Researcher: The target is the pyridoxamine 5'-phosphate oxidase N-terminal domain-containing protein from Cloacimonadota bacterium.

Target sequence: MNKKRLVGFLKKTELMYLATCVDGNPHVRCMALIYYENSIWCCSKSNRLKVLEIRQNDLIEICILTESKKDLGSIRGNGKAIIITDKKIRKKLSEKIPFFKAYWESPDDDDFTLIKLEINNFMFHDPDDKQFYSISYPQERRKYVPTQSIGTSKPSVSHLTRGR

Starting minibinder: SRRPKDFLAELAREVEEEGALPDDLRERVRRLLADENDDSERYDAQFPQTFVALRRALREGRRRARR

Modelled complex:
């Protein structure tokens, strides 16, 4: 699997497109991508539509454009957005957000919404070999606020072309 | 406290002082700084892209200057 290459791109990537869906209506916007502790994070002011949308429906997808000297590619992933309320995690992540002080004075600011994206499977179009890969990225067991699952259990088959 | 507009203006000045501000990025920054409302969804839609472009330009300019 090209898991090492996928992670290499995620560590270099500063932007992503985040898709949300409410009442069957998709919405998408560009977000700063924070890669930290093998996870993808983002943030927003708390009163923005994207935050309200995630609170209604936590199912999301991301798209990242990738490139190398040879060609262009992409990374897509789908999963859940989790709004983080833990003060220690908020403090740690505020130190990883390079524009944090442009928006917030402190990680305790109620206008600071921290979002963790739990993506279990990536669809990776590698710009170097022009192949598509489905890469399993199993969620590690972590203590976070449990969210009761609501009718989102679907047969999950999200495979494209597998790599060799 | 600092507003997103003031943050971008300071960063753009740093990039320009390094001689590393391309014309197309300068124009994008000029338009954002002319926007009266930097607490809006319109501003949020453009901020991440512009911020990242400025950071990359600054790092490249500083790398060249060290040579």
């Amino acid at each position: 699997m090209n898991k090492k290459r996928l992670v290499g791109f995620l560590k270099k990537t500063e932007l992503m497109y985040l898709a949300t869906c409410v009442d069957g209506n998709p919405h998408v916007r560009c977000m700063a991508l924070i890669y930290y502790e093998n996870s993808i994070w983002c943030c927003s002011k708390s009163n923005r539509l994207k935050v309200l949308e995630i609170r209604q429906n936590d199912l999301i997808e991301i798209c990242i454009l990738t490139e190398s000297k040879k060609d262009l590619g992409s990374i897509r992933g789908n999963g859940k957005a989790i709004i983080i309320t833990d003060k220690k995690i908020r403090k740690k992540l505020s130190e990883k957000i390079p524009f944090f002080k442009a928006y917030w004075e402190s990680p305790d600011d109620d206008d600071f919404t921290l979002i963790k994206l739990e993506i279990n499977n990536f669809m990776f179009h590698d710009p170097d070999d022009k192949q598509f890969y489905s890469i399993s990225y199993p969620q590690e067991r972590r203590k976070y606020v449990p969210t009761q699952s609501i009718g989102t259990s679907k047969p999950s088959v999200s495979h494209l072309t597998r790599g060799r | 406290s600092r507003r997103p507009k003031d943050f971008l203006a300071e960063l753009a000045r740093e990039v320009e002082e390094e001689g590393a501000l391309p014309d197309d990025l300068r124009e994008r920054v000029r338009r954002l700084l002319a926007d009266e409302n930097d607490d809006s969804e319109r501003y949020d839609a453009q901020f991440p892209q512009t911020f990242v472009a400025l950071r990359r330009a600054l790092r490249e300019g500083r790398r060249r200057a060290r040579r």

All structures and binding effects here are computed, not measured.

The first design carries E41W and R56S. Binder E41 rests against target R48 and L49 and hydrogen-bonds to the L49 backbone, while binder R56 forms a salt bridge with target E14. How does affinity respond?

Modeller: Predicted affinity decreases sharply, so the starting design remains the baseline. No reliable pose emerges, and either replacement could be responsible.

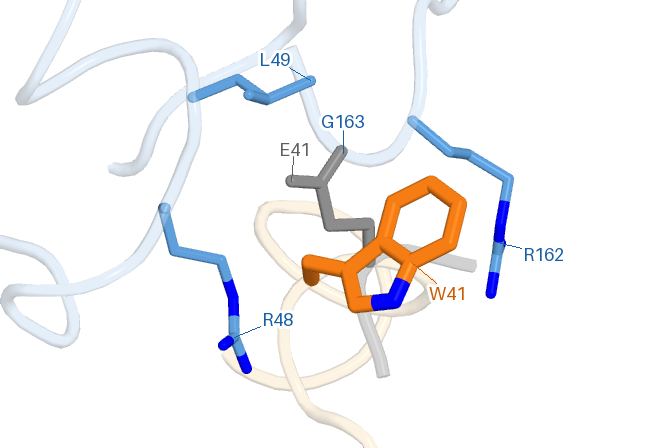
E41W near target R48 and L49, with the old side chain gray, the new one orange and target residues blue. Here and below, any dashes link polar atoms that lie close in one sampled model; the text follows the consensus of the predictions, so the two can differ.

Researcher: Gain, loss or no change from E41L alone, beside target R48 and L49?

Modeller: A large predicted loss, with no dependable pose. Leucine's side chain cannot hydrogen-bond, which suggests that packing alone is insufficient here.

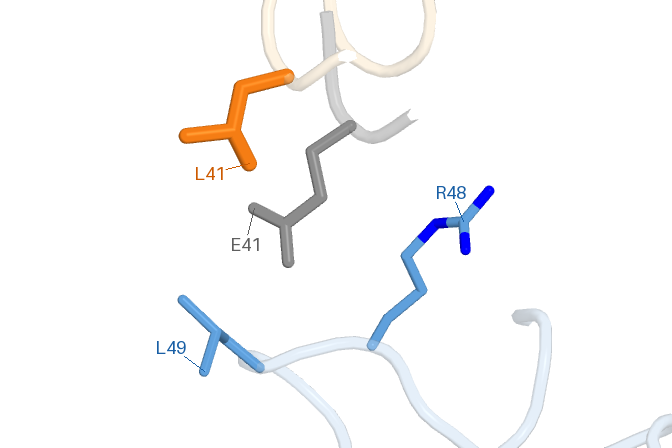
E41L beside target R48 and L49.

Researcher: Binder S1 hydrogen-bonds to target E105, and binder F7 lies against target F99 and A102. Is S1Y with F7V beneficial, detrimental or neutral?

Modeller: Strongly detrimental in the prediction, and the placement is uncertain. Valine may cover the nonpolar patch poorly, but its effect cannot be separated from the tyrosine's.

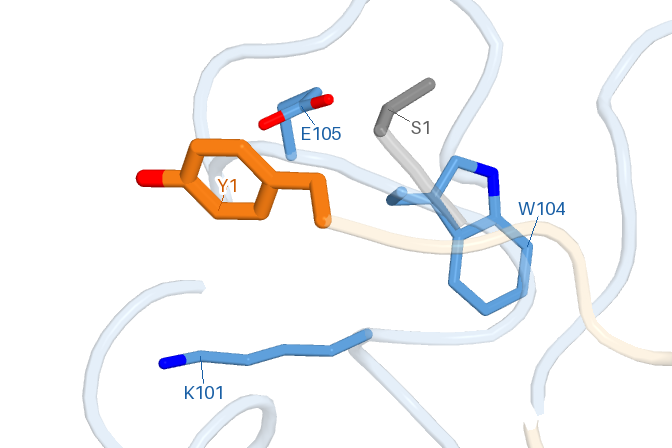
S1Y laid onto the baseline pose, near target K101, W104 and E105.

Researcher: Binder F51 sits against target P98 and F99. What does F51K do to affinity?

Modeller: Computed affinity falls steeply. The pose is unresolved, but a charged lysine probably suits those nonpolar rings poorly.

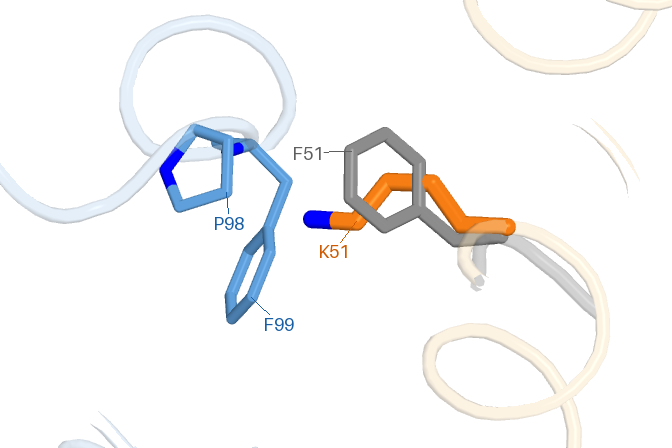
F51K laid onto the baseline pose, beside target P98 and F99.

Researcher: Binder R2 grazes target K101 and A102, while binder D44 pairs with target R48 and hydrogen-bonds to Y103. Gain, loss or no change from R2A with D44S?

Modeller: A large predicted loss, without a trustworthy pose. Losing the aspartate's charge is a plausible cause, though this design does not isolate it.

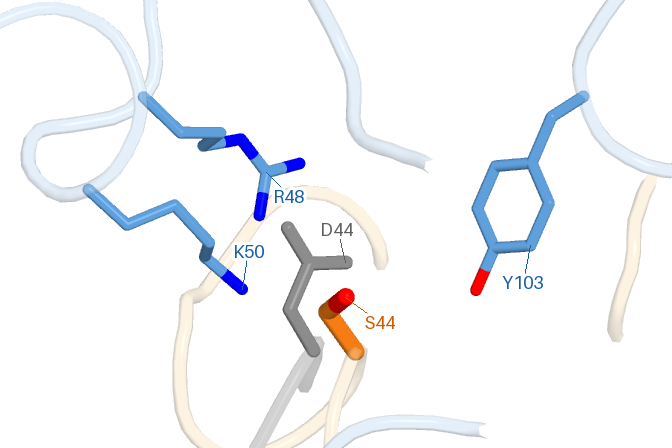
D44S near target R48, K50 and Y103.

Researcher: Binder R3 only brushes target A102. Which label fits R3M with E41D, which shortens the acid reaching target L49?

Modeller: Detrimental, by prediction, and the binding position is unclear. Aspartate keeps the charge but may fall short of the target backbone; R3M could also contribute.

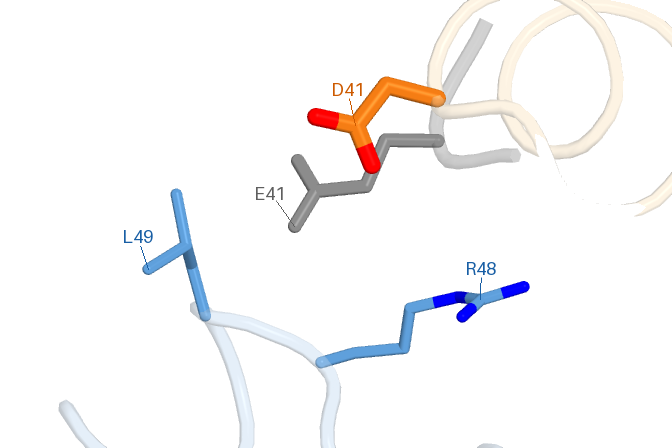
E41D laid onto the baseline pose, beside target R48 and L49.

Researcher: Evaluate D44Y, which replaces the acid linking target R48 and Y103.

Modeller: Predicted affinity decreases. No new contacts can be trusted, but a neutral ring presumably cannot make up for the salt bridge.

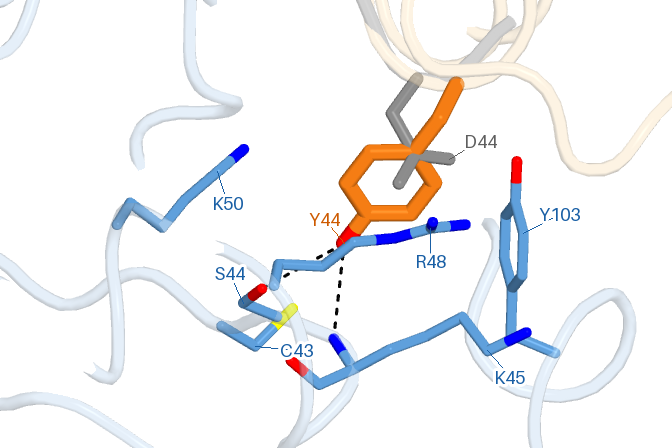
D44Y near target K45, R48, K50 and Y103.

Researcher: Binder S40, in a loop, skims target R48. Gain, loss or no change from S40Y?

Modeller: A large computed loss, with no settled pose. The faint original contact does not explain it; perhaps the loop cannot accommodate a bulky ring.

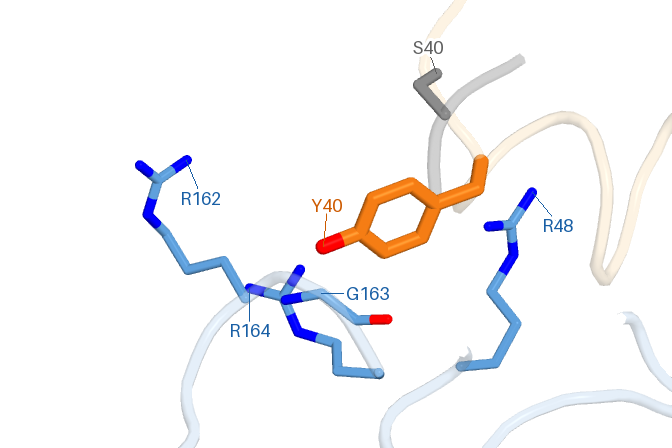
S40Y near target R48, R162, G163 and R164.

Researcher: Binder V52 touches target E14 and L15, and binder R2 hardly reaches target K101 and A102. Is R2W with V52I beneficial, detrimental or neutral?

Modeller: Predicted to be detrimental, so the baseline is still the starting design. Added bulk at either site might interfere, but the pose is too uncertain to tell.

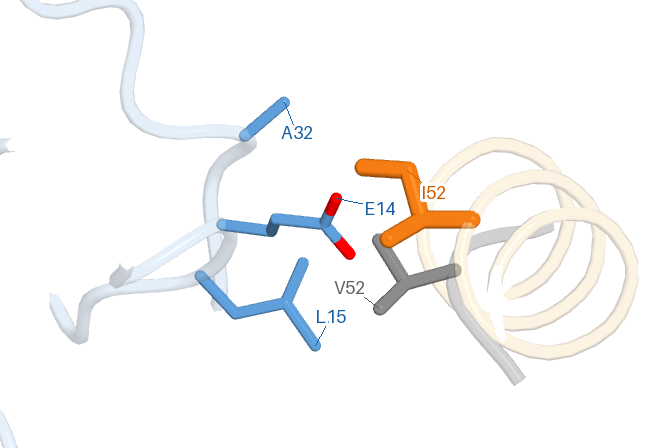
V52I near target E14, L15 and A32.

Researcher: Binder P4, in helix 1, leans on target A102 and Y103, while binder Y43, in helix 3, has no lasting contact. How do P4A and Y43W together affect affinity?

Modeller: Predicted affinity increases greatly, and this becomes the baseline. Binder A4 rests on target A102, and their backbones hydrogen-bond, plausibly because alanine has the amide hydrogen that proline lacks. Binder W43 packs against and hydrogen-bonds to target Y103. Binder R3 now touches target A102 and Y103 and bonds to the K101 backbone, while binder S1 loses its packing against target E105. Neither replacement can take sole credit.

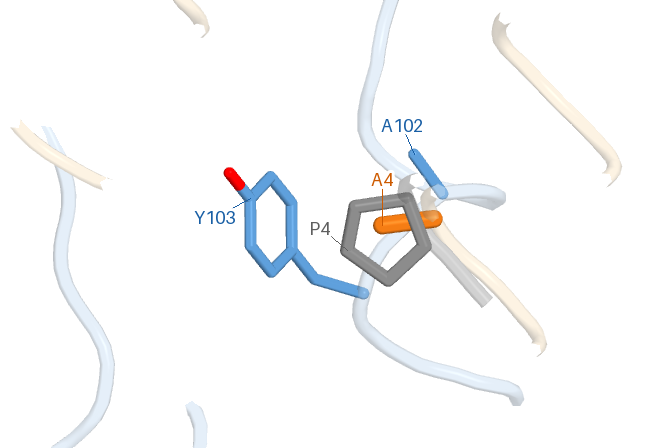
P4A beside target A102 and Y103.

Researcher: Binder S40 grazes target R48, and binder A45 has no steady partner. Gain, loss or no change from S40N with A45S?

Modeller: A predicted gain, and both join the baseline. Binder N40 still only grazes target R48, but binder S45 hydrogen-bonds to the backbone of target C30, in a strand. That new hydroxyl may explain the gain, though it is not tested alone. Binder E41 adds packing against target K50, and binder F47 against target A102, while binder R3 loses its bond to target K101.

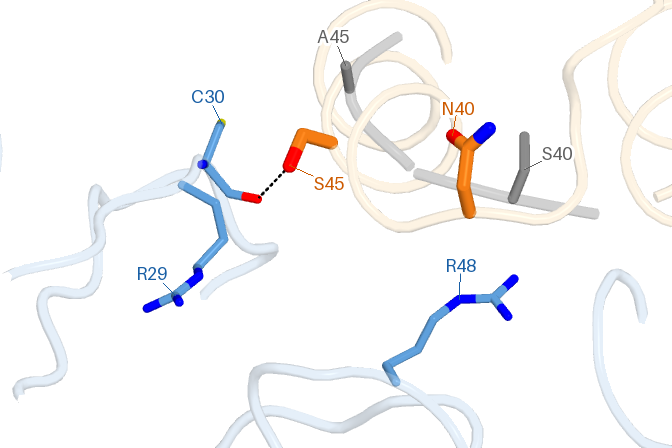
A45S and S40N near target R29, C30 and R48.

Researcher: Binder E41 now pairs with target R29, lies along R48, L49 and K50, and bonds to the backbones of the last two. Binder R56 still pairs with target E14. Choose a label for E41Y with R56F.

Modeller: Strongly detrimental, as modelled, with no credible pose. Dismantling the glutamate's polar network is a likely cause, although both replacements remove a salt bridge.

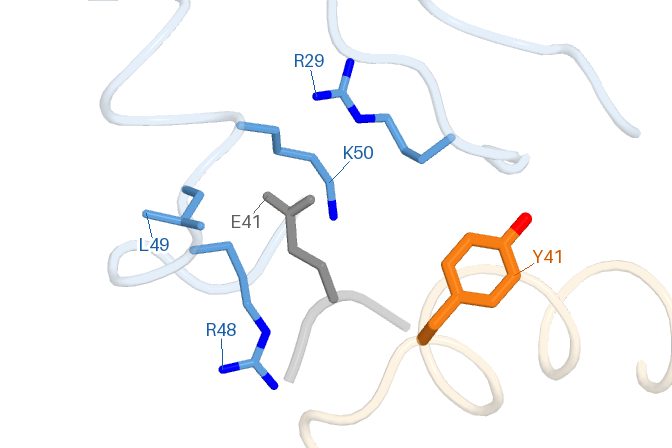
E41Y laid onto the baseline pose, near target R29, R48, L49 and K50.

Researcher: Binder P48, in helix 3, touches target A32. Evaluate the effect of P48V.

Modeller: Predicted affinity increases, and P48V enters the baseline. Valine reaches target L15 and F99 as well as A32, so it probably fills this nonpolar site better. Binder R3 also regains its bond to the target K101 backbone, and binder A4 gains packing against target A102.

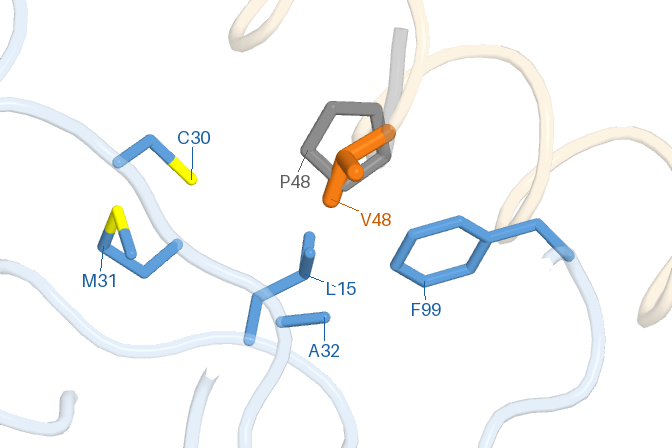
P48V near target L15, A32 and F99.

Researcher: Binder D44 pairs with target R48, and both touches and hydrogen-bonds to Y103. Gain, loss or no change from D44Q?

Modeller: A large predicted loss. Glutamine still touches target Y103 but offers R48 only a hydrogen bond. Binder S45 loses its bond to target C30, and binder A4 and E41 lose packing against target A102 and L49, respectively. A longer, neutral side chain seems to unsettle the wider interface.

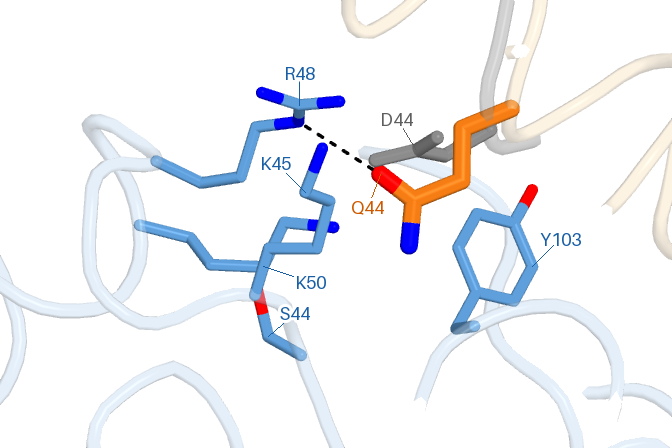
D44Q near target K45, R48, K50 and Y103.

Researcher: Is D44W, at the same site by target R48 and Y103, beneficial, detrimental or neutral?

Modeller: Strongly detrimental in the prediction. Tryptophan contacts target C43, S44, F99, Y103 and W104, but the salt bridge disappears, and binder E41 loses its hold on target R48 and L49. Broader packing apparently cannot repay those losses.

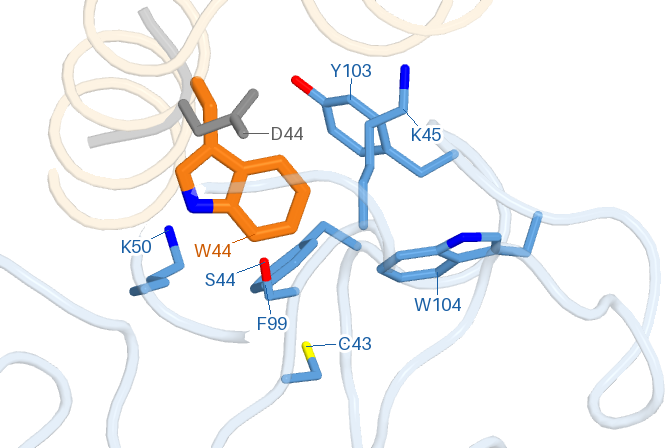
D44W among target C43, S44, F99, Y103 and W104.

Researcher: Binder R42 has no consistent contact, and binder Q49 lies against target L15 and C30. What do R42W and Q49E do to affinity?

Modeller: They have no discernible effect on predicted affinity, and the baseline stands. Binder W42 finds no stable partner, and binder E49 keeps only target C30, suggesting that its L15 contact is dispensable.

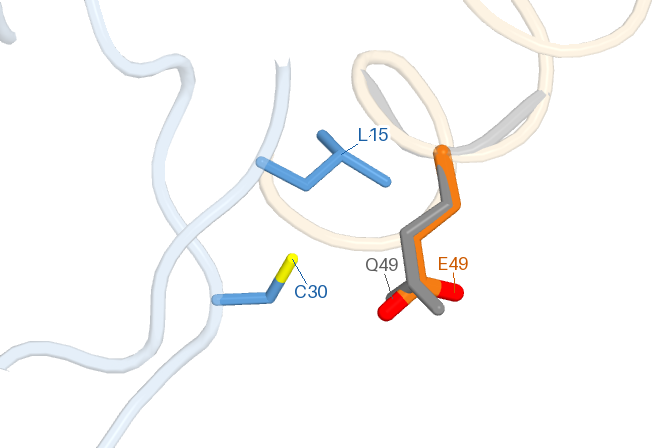
Q49E beside target L15 and C30.

Researcher: Binder R55 pairs with target E14 and rests on P98. Gain, loss or no change from R55N?

Modeller: Essentially no predicted change, so it is not kept. Asparagine loses both contacts, perhaps cheaply because binder R56 and R59 also pair with target E14.

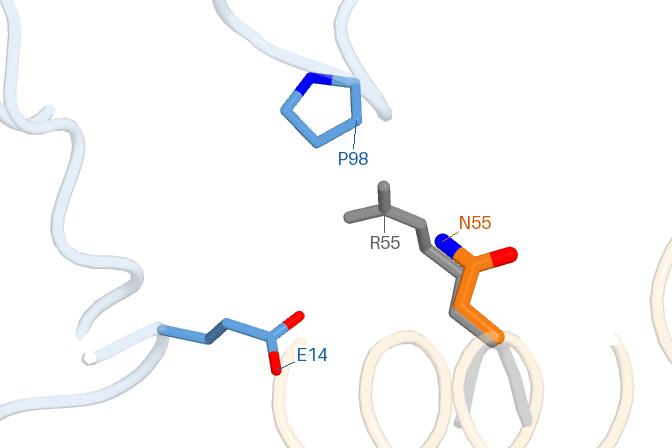
R55N near target E14 and P98.

Researcher: Which label fits R42E, at a position without steady contacts, combined with R56Q, which replaces another salt-bridge partner of target E14?

Modeller: Neutral, as computed, leaving the baseline unchanged. Binder E42 stays unengaged, and binder Q56 scarcely reaches target E14, again suggesting that the arginines there are partly redundant.

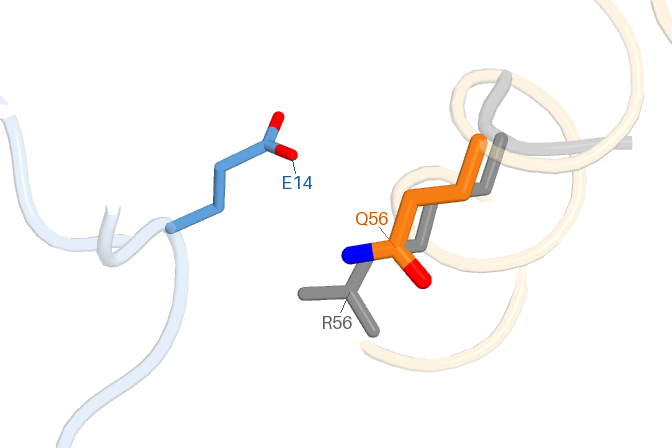
R56Q near target E14.

Researcher: Binder V48 nestles against target L15, A32 and F99. Evaluate V48E together with R56Q, again opposite target E14.

Modeller: Predicted affinity is about the same, and neither is kept. Binder E48 loses target L15 but retains A32 and F99 and hydrogen-bonds to the A32 backbone. Binder Q56 hydrogen-bonds to target E14, and binder F7 picks up target K101. These gains may offset binder E41 losing its packing against target R48 and L49 and its salt bridge with K50.

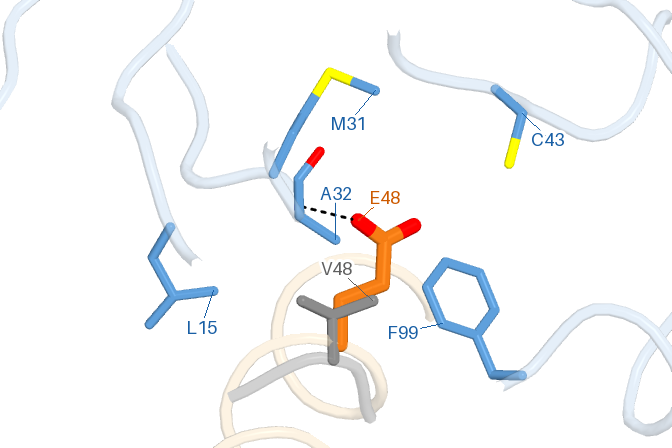
V48E near target L15, A32 and F99.

Researcher: Which design is best overall?

Modeller: The one carrying P4A, S40N, Y43W, A45S and P48V. It has a confidently modelled interface and is predicted to bind far better than the start.

Final sequence: SRRAKDFLAELAREVEEEGALPDDLRERVRRLLADENDDNERWDSQFVQTFVALRRALREGRRRARR

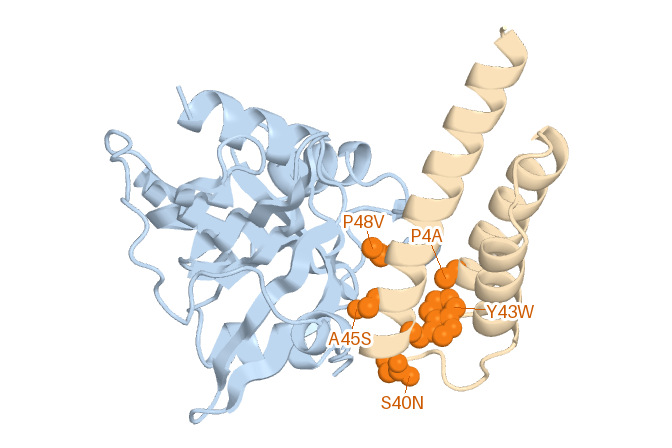
The final complex, with the target pale blue, the binder pale orange and the changed side chains as orange spheres.

Researcher: What does this target want from a binder?

Modeller: The predictions favor acids facing the basic patch of target R29, K45, R48 and K50, especially glutamate at binder position 41 and aspartate at 44, alongside the untested D39. Every design replacing 41 or 44 fares worse, so avoid neutral or aromatic residues there, and a bulky ring at 40.

They also favor nonpolar cover over target L15, A32, P98, F99 and A102, supplied by binder F7, F47, V48 and F51. Lysine at 51 is costly, although glutamate at 48 is tolerated alongside R56Q. Small residues that bond to the target backbone, binder A4 and S45, appear in improved designs, paired with W43 and N40 respectively. Binder positions 42 and 49 look permissive, and either R55 or R56 can apparently give up its salt bridge with target E14 at little predicted cost.